# Fitting a minibinder to the loops of an IS110 transposase

How do you hold on to a surface made largely of loops? Their exposed backbone needs hydrogen-bond partners, their greasy side chains need cover, and their polar groups are already content in water. That was the problem posed by this site on an IS110 family transposase from Cryobacterium sp. TMT1-2-2.

The target sequence, possibly one domain of the protein, was: FIMATEIPNVIVGVDTHSDTHYVAMIDEHGKHLAAEEFLAVGSGYRKILSFITNFGLVIGVGVEGTGSYGAELSRVLRTAGLPVHEVNRPNRQARRLRGKSDPLDAYQAAESVLAE

The starting binder, 74 residues long, was: NRAMIYYEIGGVEYSQDAPSGKLAVANLALLPVTRAIFEFDSGEVVTIEADPNDPGAVDKVRARLLELRARLAQ

In silico complex, binder last:
Amino acid sequence: FIMATEIPNVIVGVDTHSDTHYVAMIDEHGKHLAAEEFLAVGSGYRKILSFITNFGLVIGVGVEGTGSYGAELSRVLRTAGLPVHEVNRPNRQARRLRGKSDPLDAYQAAESVLAE
Amino acid sequence: NRAMIYYEIGGVEYSQDAPSGKLAVANLALLPVTRAIFEFDSGEVVTIEADPNDPGAVDKVRARLLELRARLAQ
Repeated sequence: FIMATEIPNVIVGVDTHSDTHYVAMIDEHGKHLAAEEFLAVGSGYRKILSFITNFGLVIGVGVEGTGSYGAELSRVLRTAGLPVHEVNRPNRQARRLRGKSDPLDAYQAAESVLAE
Repeated sequence: NRAMIYYEIGGVEYSQDAPSGKLAVANLALLPVTRAIFEFDSGEVVTIEADPNDPGAVDKVRARLLELRARLAQ
């Protein structure tokens, strides 16, 4: 390769709810790259895979509720060979009562993986 | 195991110093890659490519990436 584009390593965070997941990406320095909301169904999971691999090399995915709302997404990500980290945040019940998923919570999940 | 990776999508060439060659292989298997070179820190070099004029090139490269991913998972 004579001329090649360098790409970043990407850390992903996911804020999970029953109907939707908010997905956010940061680089390995903590810079916010992008965030988007997806349906918590099979077509949504495929869109998540496309979304997160378009920004760079995914080196970690932080998912809240890998045994609950995030379980199927976690299975999809792990089957694709991506490392899924369980993310635990305080006041989860109160945050879920605010309604839909929040991009700030998704970025915080990614930042939690980065800090590890 | 770190790897230097070089790959091609739609005629555009990319490179990256990947902290995990195993994860790099998993990532590339999700992308429409037509050519990839992995230079692992172990000294192993893996070259995966298909004829860019072959309409099945991406599928052929993906199949080989999945085989490499399975090997590295052992």

Every structure here was computed, not measured, and each outcome came from comparing how the modelled interfaces scored.

At the outset, the binder's second strand paired with the target's N-terminal loop. Its first helix lay across the target's Leu57 to Ile59 and Ala80 to Pro83, and its second helix offered an arginine to the target's backbone. Each trial edited the current lead, meaning the best design so far.

## Trial 1: S15Y

S15Y scored below the starting design. The binder's Ser15, in the second strand, had made a backbone-to-backbone hydrogen bond with the target's Thr5. Tyrosine has the same backbone groups, but the model could not place this variant reliably, so the cause remained unclear.

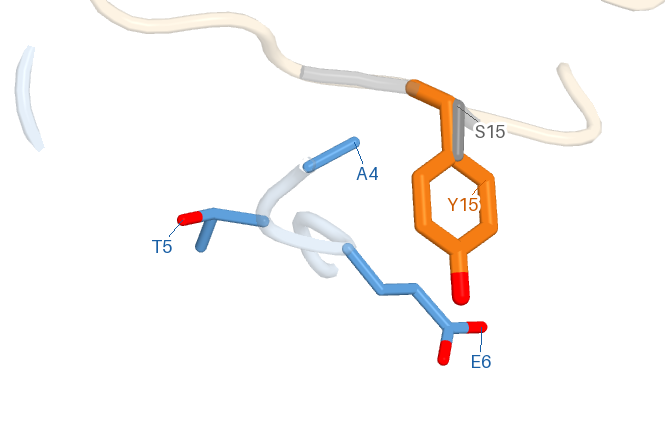
The binder's S15Y edit near target Ala4, Thr5 and Glu6, with the old side chain gray, the new one orange and the target's residues blue. Each close-up shows one of several predicted models, with close polar atoms joined by dashes; the text follows the consensus of the predictions, so the two can differ.

## Trial 2: Q16K

Q16K brought a large predicted gain. On the same strand, Gln16 had touched the target's Ile7 and Leu57 and hydrogen-bonded to Asn9 and the Ile7 backbone. Lysine kept both Ile7 interactions and traded the others for a salt bridge to the target's Glu6, while the binder's Ser15 gained a backbone bond to Ile7. The charge pair and fuller strand pairing plausibly both helped. This became the current lead.

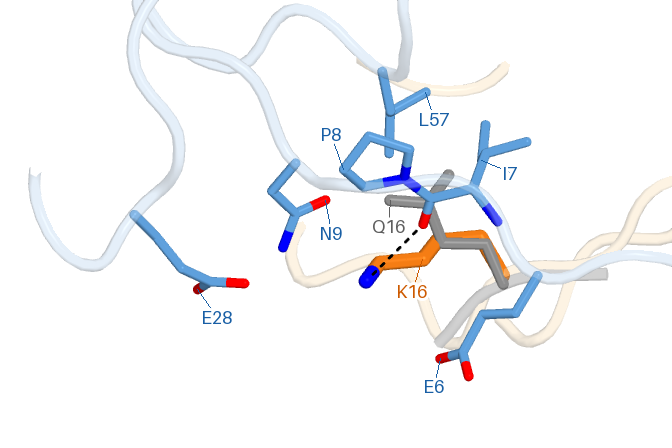
Q16K, with target Glu6, Ile7, Asn9 and Leu57.

## Trial 3: R69V

R69V was computed to be strongly unfavorable. From the second helix, Arg69 had hydrogen-bonded to the backbone of the target's Thr79 and Ala80. The variant had no dependable pose, but valine's short hydrocarbon side chain cannot donate such bonds, which may explain the loss.

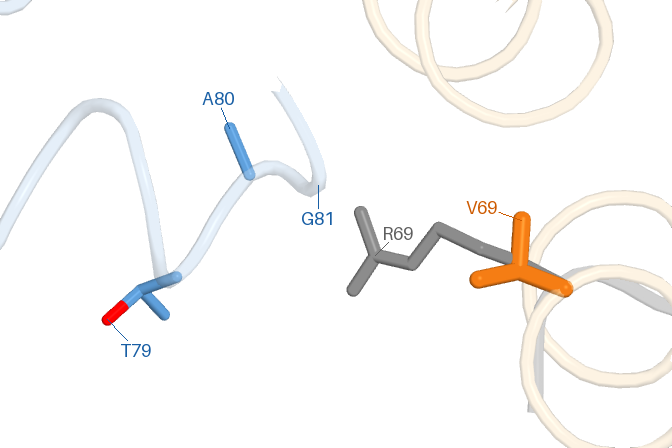
R69V laid onto the earlier design's pose, beside target Thr79, Ala80 and Gly81.

## Trial 4: L30Y

With L30Y, the design scored far below the current lead. Leu30, in the first helix, had rested against the target's Thr53 and Ala80, and tyrosine reached Leu49 as well. Yet the binder's Lys16 exchanged its salt bridge for a hydrogen bond to the target's Asn9, and the binder's Pro19 left that asparagine. Perhaps the larger ring disturbed how the whole binder sat.

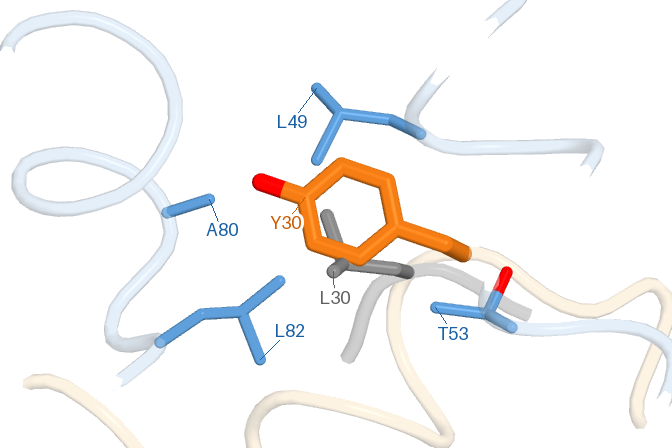
L30Y, with target Leu49, Thr53, Ala80 and Leu82.

## Trial 5: Y7L, P19E and L30F

Together, Y7L, P19E and L30F were inferior by the score. In the first strand, Leu7 still touched the target's Ile7, as tyrosine had. Glu19, in a loop, lost proline's contact with the target's Asn9, and Phe30 added one with Leu49.

The binder's Tyr6 left the target's Phe1, and Lys16 again gave up Glu6, this time for Asn9 and Leu57. That echoed the previous ring at position 30, though no single edit could be blamed.

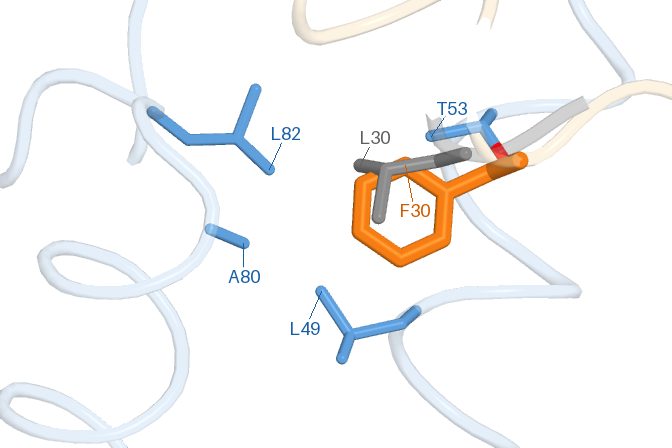
L30F, with target Leu49, Thr53, Ala80 and Leu82.

## Trial 6: L31F

L31F made the design much less likely to bind, by the model. Leu31, just past the first helix, had lain against the target's Thr53 and Asn54. A rigid ring may have suited that spot less well than leucine, but without a trustworthy pose this was only a guess.

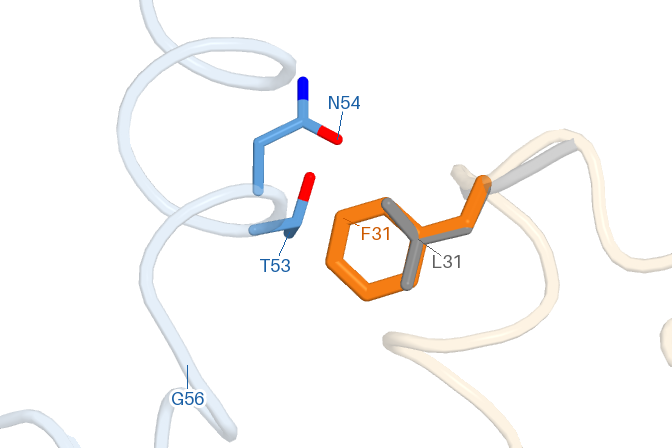
L31F superimposed on the earlier design's pose, near target Thr53, Asn54 and Gly56.

## Trial 7: K16R, L23M and N27Q

Combining K16R, L23M and N27Q produced a large predicted loss. Lys16 had supplied the salt bridge. In the first helix, Leu23 had covered the target's Ile59 and Pro83, while Asn27 had touched Leu57 and Val58 and bonded to the Val58 backbone. Each replacement kept similar chemistry but changed reach and shape. No convincing complex emerged, and their effects could not be separated.

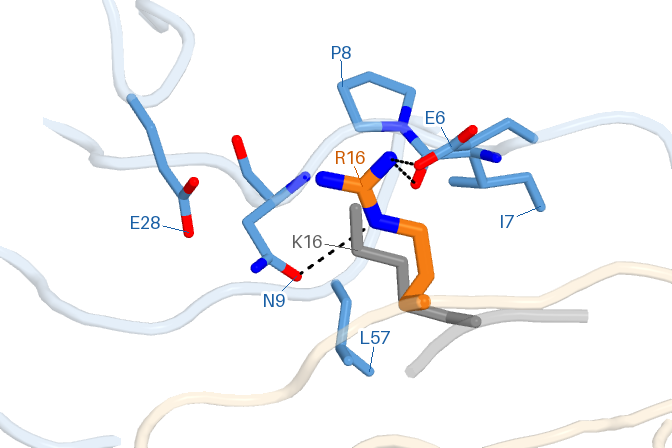
K16R, with target Glu6, Ile7, Asn9 and Glu28.

## Trial 8: Y14L

Y14L was markedly inferior by the score. In the pairing strand, Tyr14 had spanned the target's Thr5 and Ile7. Leucine reached only Ile7, and the binder's Pro19 also lost the target's Asn9. The broad ring apparently covered this loop better than a smaller, branched side chain.

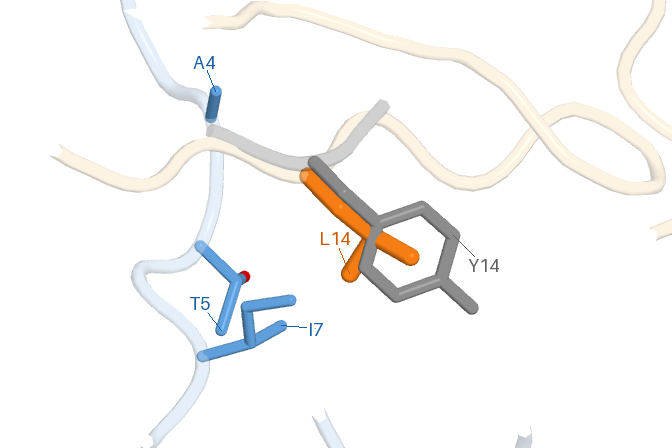
Y14L, with target Ala4, Thr5 and Ile7.

## Trial 9: N27Q

On its own, N27Q scored far below the current lead. Glutamine carries the same amide as asparagine, one carbon farther out, which may have spoiled the hydrogen bond to the target's Val58 backbone. The model found no reliable arrangement to confirm this. Still, the edit was damaging without its companions from trial 7.

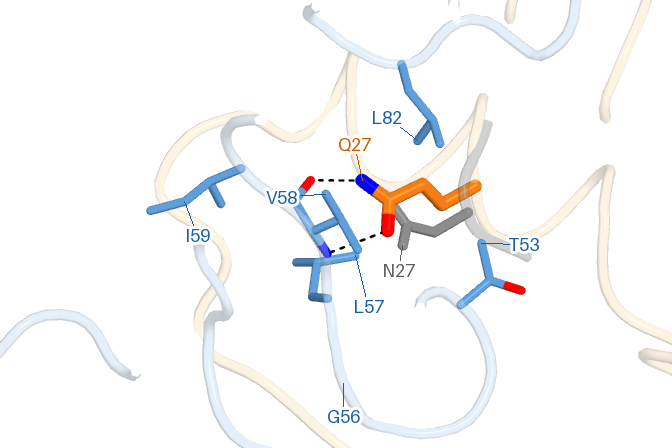
N27Q, with target Leu57, Val58 and Ile59.

## Trial 10: E8W

E8W was computed to be unfavorable. Glu8, in the first strand, had only grazed the target's Phe1, and tryptophan did no more. Meanwhile the binder's Tyr6 lost Phe1, and Lys16 lost its salt bridge. The extra hydrophobic surface found no real partner, though why the distant bridge broke was unclear.

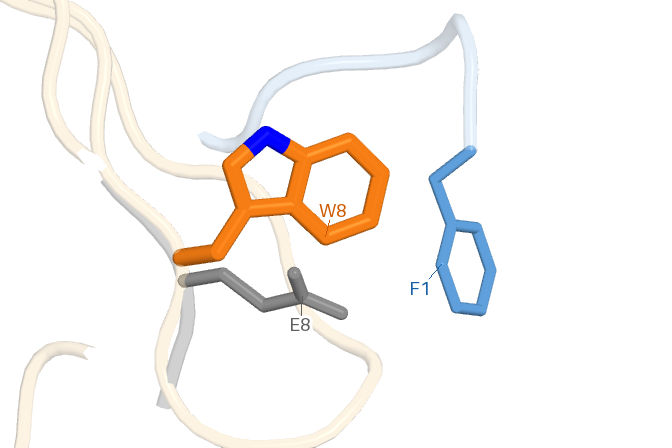
E8W, beside target Phe1.

## Trial 11: S15E

The prediction for S15E was a large loss. Ser15 had paired through its backbone with the target's Thr5 and Ile7. Glutamate would have put a negative charge near the target's Glu6, so repulsion was a reasonable suspicion, but the pose was too uncertain to tell.

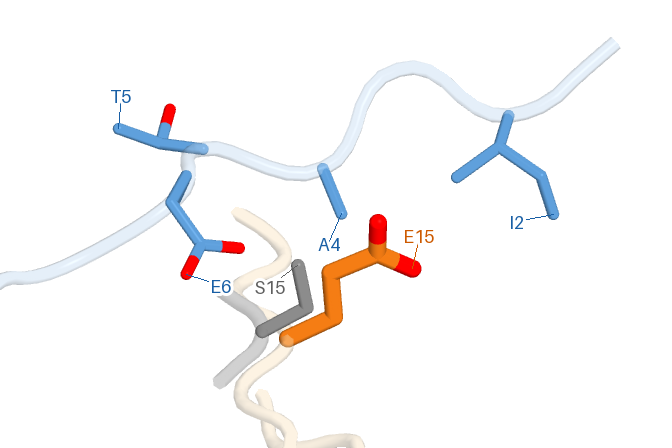
S15E, with target Ile2, Ala4, Thr5 and Glu6.

## Trial 12: A29E, R35K and G56N

The trio A29E, R35K and G56N left the design far less likely to bind, by the model. Binder positions 29, in the first helix, and 56, in a loop, had no lasting target contact before or after. In the third strand, Arg35 had leaned on the target's Phe1, which lysine did not. The Lys16 salt bridge and Pro19's contact with the target's Asn9 also vanished, but responsibility could not be assigned.

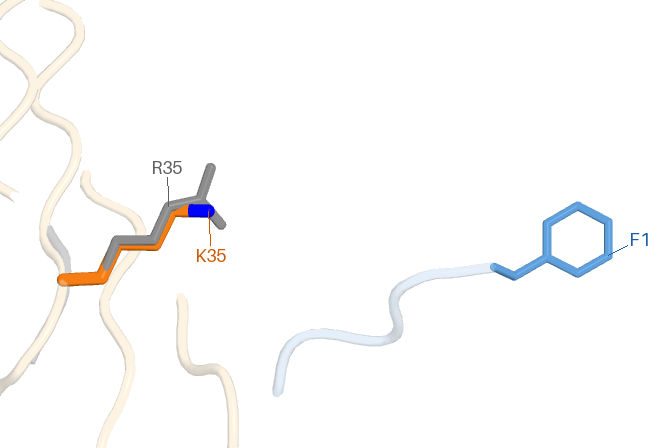
R35K, beside target Phe1.

## Trial 13: K16N

K16N scored above the current lead and replaced it. Asparagine gave up the Glu6 salt bridge and the packing against the target's Ile7, but kept the Ile7 backbone bond, hydrogen-bonded to Asn9 and touched Leu57. The binder's Asp17 gained a backbone hydrogen bond to Asn9, although Tyr7 and Pro19 lost their contacts with the target loop.

So the salt bridge was dispensable: a compact network of neutral hydrogen bonds seemingly more than compensated.

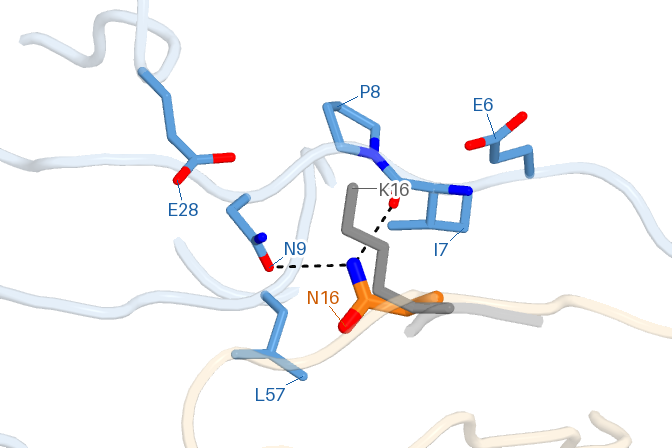
K16N, with target Glu6, Ile7, Asn9 and Leu57.

## Trial 14: S15Y, N16K and D17R

S15Y, N16K and D17R together were superior by the score, and became the current lead. Tyr15 kept both backbone bonds and lay across the target's Ala4, Thr5 and Glu6. Lys16 traded Asn9 and Leu57 for the salt bridge and Ile7 packing, while Arg17 lost aspartate's bond to Asn9 and found no stable partner. Elsewhere, the binder's Tyr7 regained Ile7, Arg69 settled against Ala80, and Tyr6 left Phe1.

Recall that S15Y alone had scored below the starting design. Its effect apparently depended on its neighbors, and the credit here belonged to the combination.

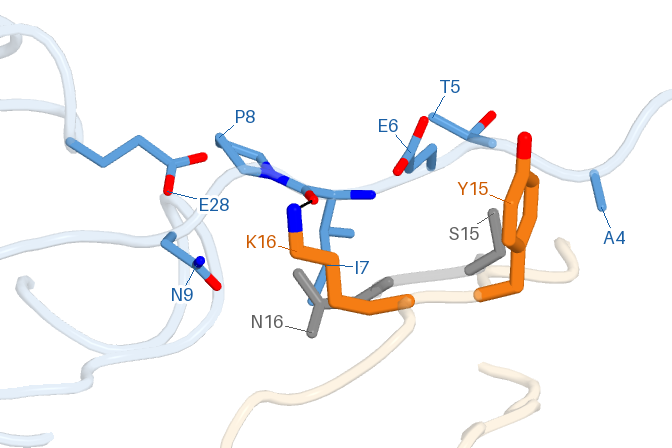
N16K and S15Y, with target Ala4, Thr5, Glu6, Ile7 and Asn9.

## Trial 15: K16D

K16D was computed to be highly unfavorable. Where lysine had paired with the target's Glu6, aspartate offered a like charge and no side-chain hydrogen-bond donor. Either could have mattered, although the model settled on no clear pose.

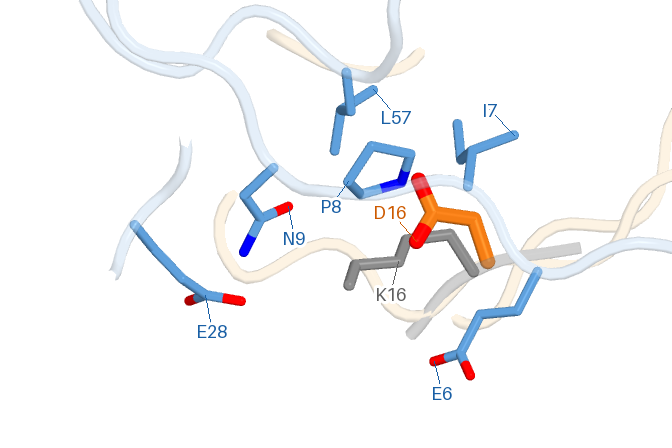
K16D overlaid on the earlier design's pose, near target Glu6, Ile7, Asn9 and Glu28.

## Trial 16: K16L

K16L scored far below the current lead. Leucine could imitate lysine's hydrocarbon stem, but not its amino group. The placement was unreliable, so it was only an inference that this position needed a polar tip.

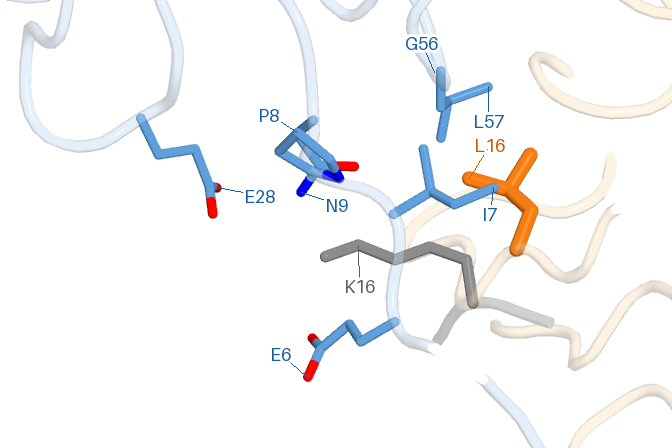
K16L, with target Glu6, Ile7, Asn9 and Leu57.

## Trial 17: K16Q

Restoring the original glutamine with K16Q gave a steep predicted loss. Gln16 kept both interactions with the target's Ile7 and touched Asn9, but made no salt bridge, and the binder's Arg69 stopped packing against Ala80. Glutamine seemed to offer neither lysine's charge nor the full Asn9 network seen with asparagine.

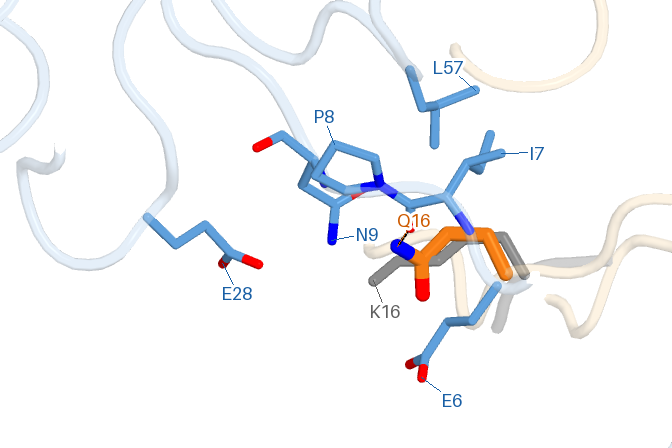
K16Q, with target Glu6, Ile7, Pro8 and Asn9.

## Trial 18: Y15W, L23F and L31W

Y15W, L23F and L31W as a set were far inferior by the score. Trp15 reproduced tyrosine's contacts. Phe23 kept the target's Pro83 but lost Ile59. Trp31 extended from the target's Thr53 to Ile7, Gly56 and Leu57, and hydrogen-bonded to the Thr53 backbone. The wider contact did not rescue the design, and the contacts did not reveal which ring was costly.

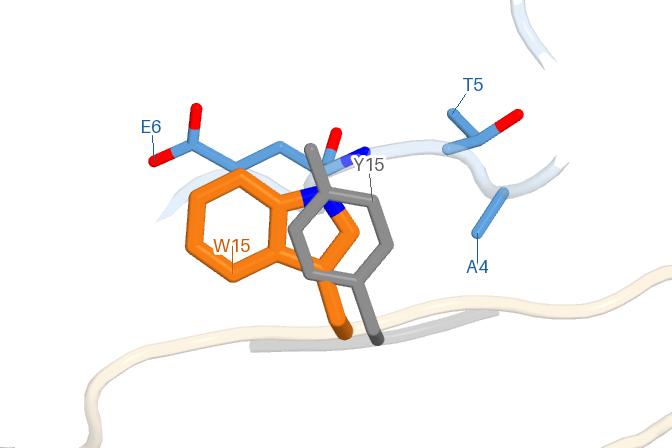
Y15W, with target Ala4, Thr5 and Glu6.

## What this target wanted

The best design came from trial 14 and carried S15Y, Q16K and D17R. It scored far above the start, with a confidently predicted interface.

Its sequence was: NRAMIYYEIGGVEYYKRAPSGKLAVANLALLPVTRAIFEFDSGEVVTIEADPNDPGAVDKVRARLLELRARLAQ

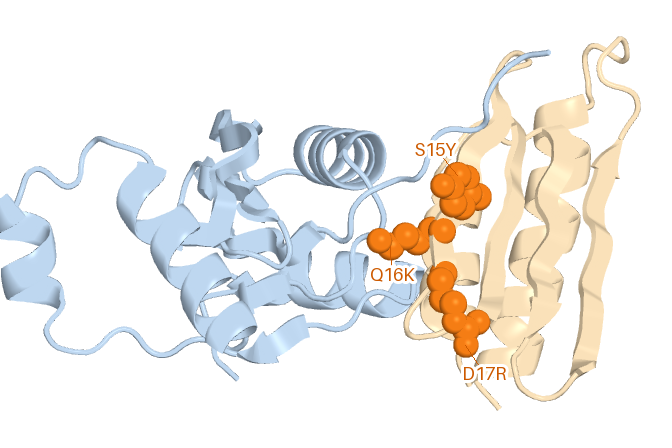
The whole final complex, with the target pale blue, the binder pale orange and the side chains that differ from the start as orange spheres.

The predictions favored a strand, binder residues 13 to 16, running along the target's Ala4 to Ile7 and pairing with its backbone. Position 14 did better with tyrosine than leucine, and tyrosine at 15 was favored in the company of Lys16 and Arg17. Position 16 did best with a well-placed donor: lysine reaching the target's Glu6 or, in the background where it was tried, asparagine reaching Asn9.

On the other side of the site, the predictions favored keeping the binder's Leu23 over the target's Ile59 and Pro83, Leu30 over Leu49, Thr53 and Ala80, and Leu31 over Thr53. They also favored two polar anchors to the target's backbone, Asn27 to Val58 and Arg69 to Ala80.

The things to avoid, by the model, were acids at binder positions 15 and 16, leucine or glutamine at 16, a longer amide at 27, and valine at 69. Every design that put an aromatic ring in place of Leu23, Leu30 or Leu31 scored lower, even when it touched more of the target.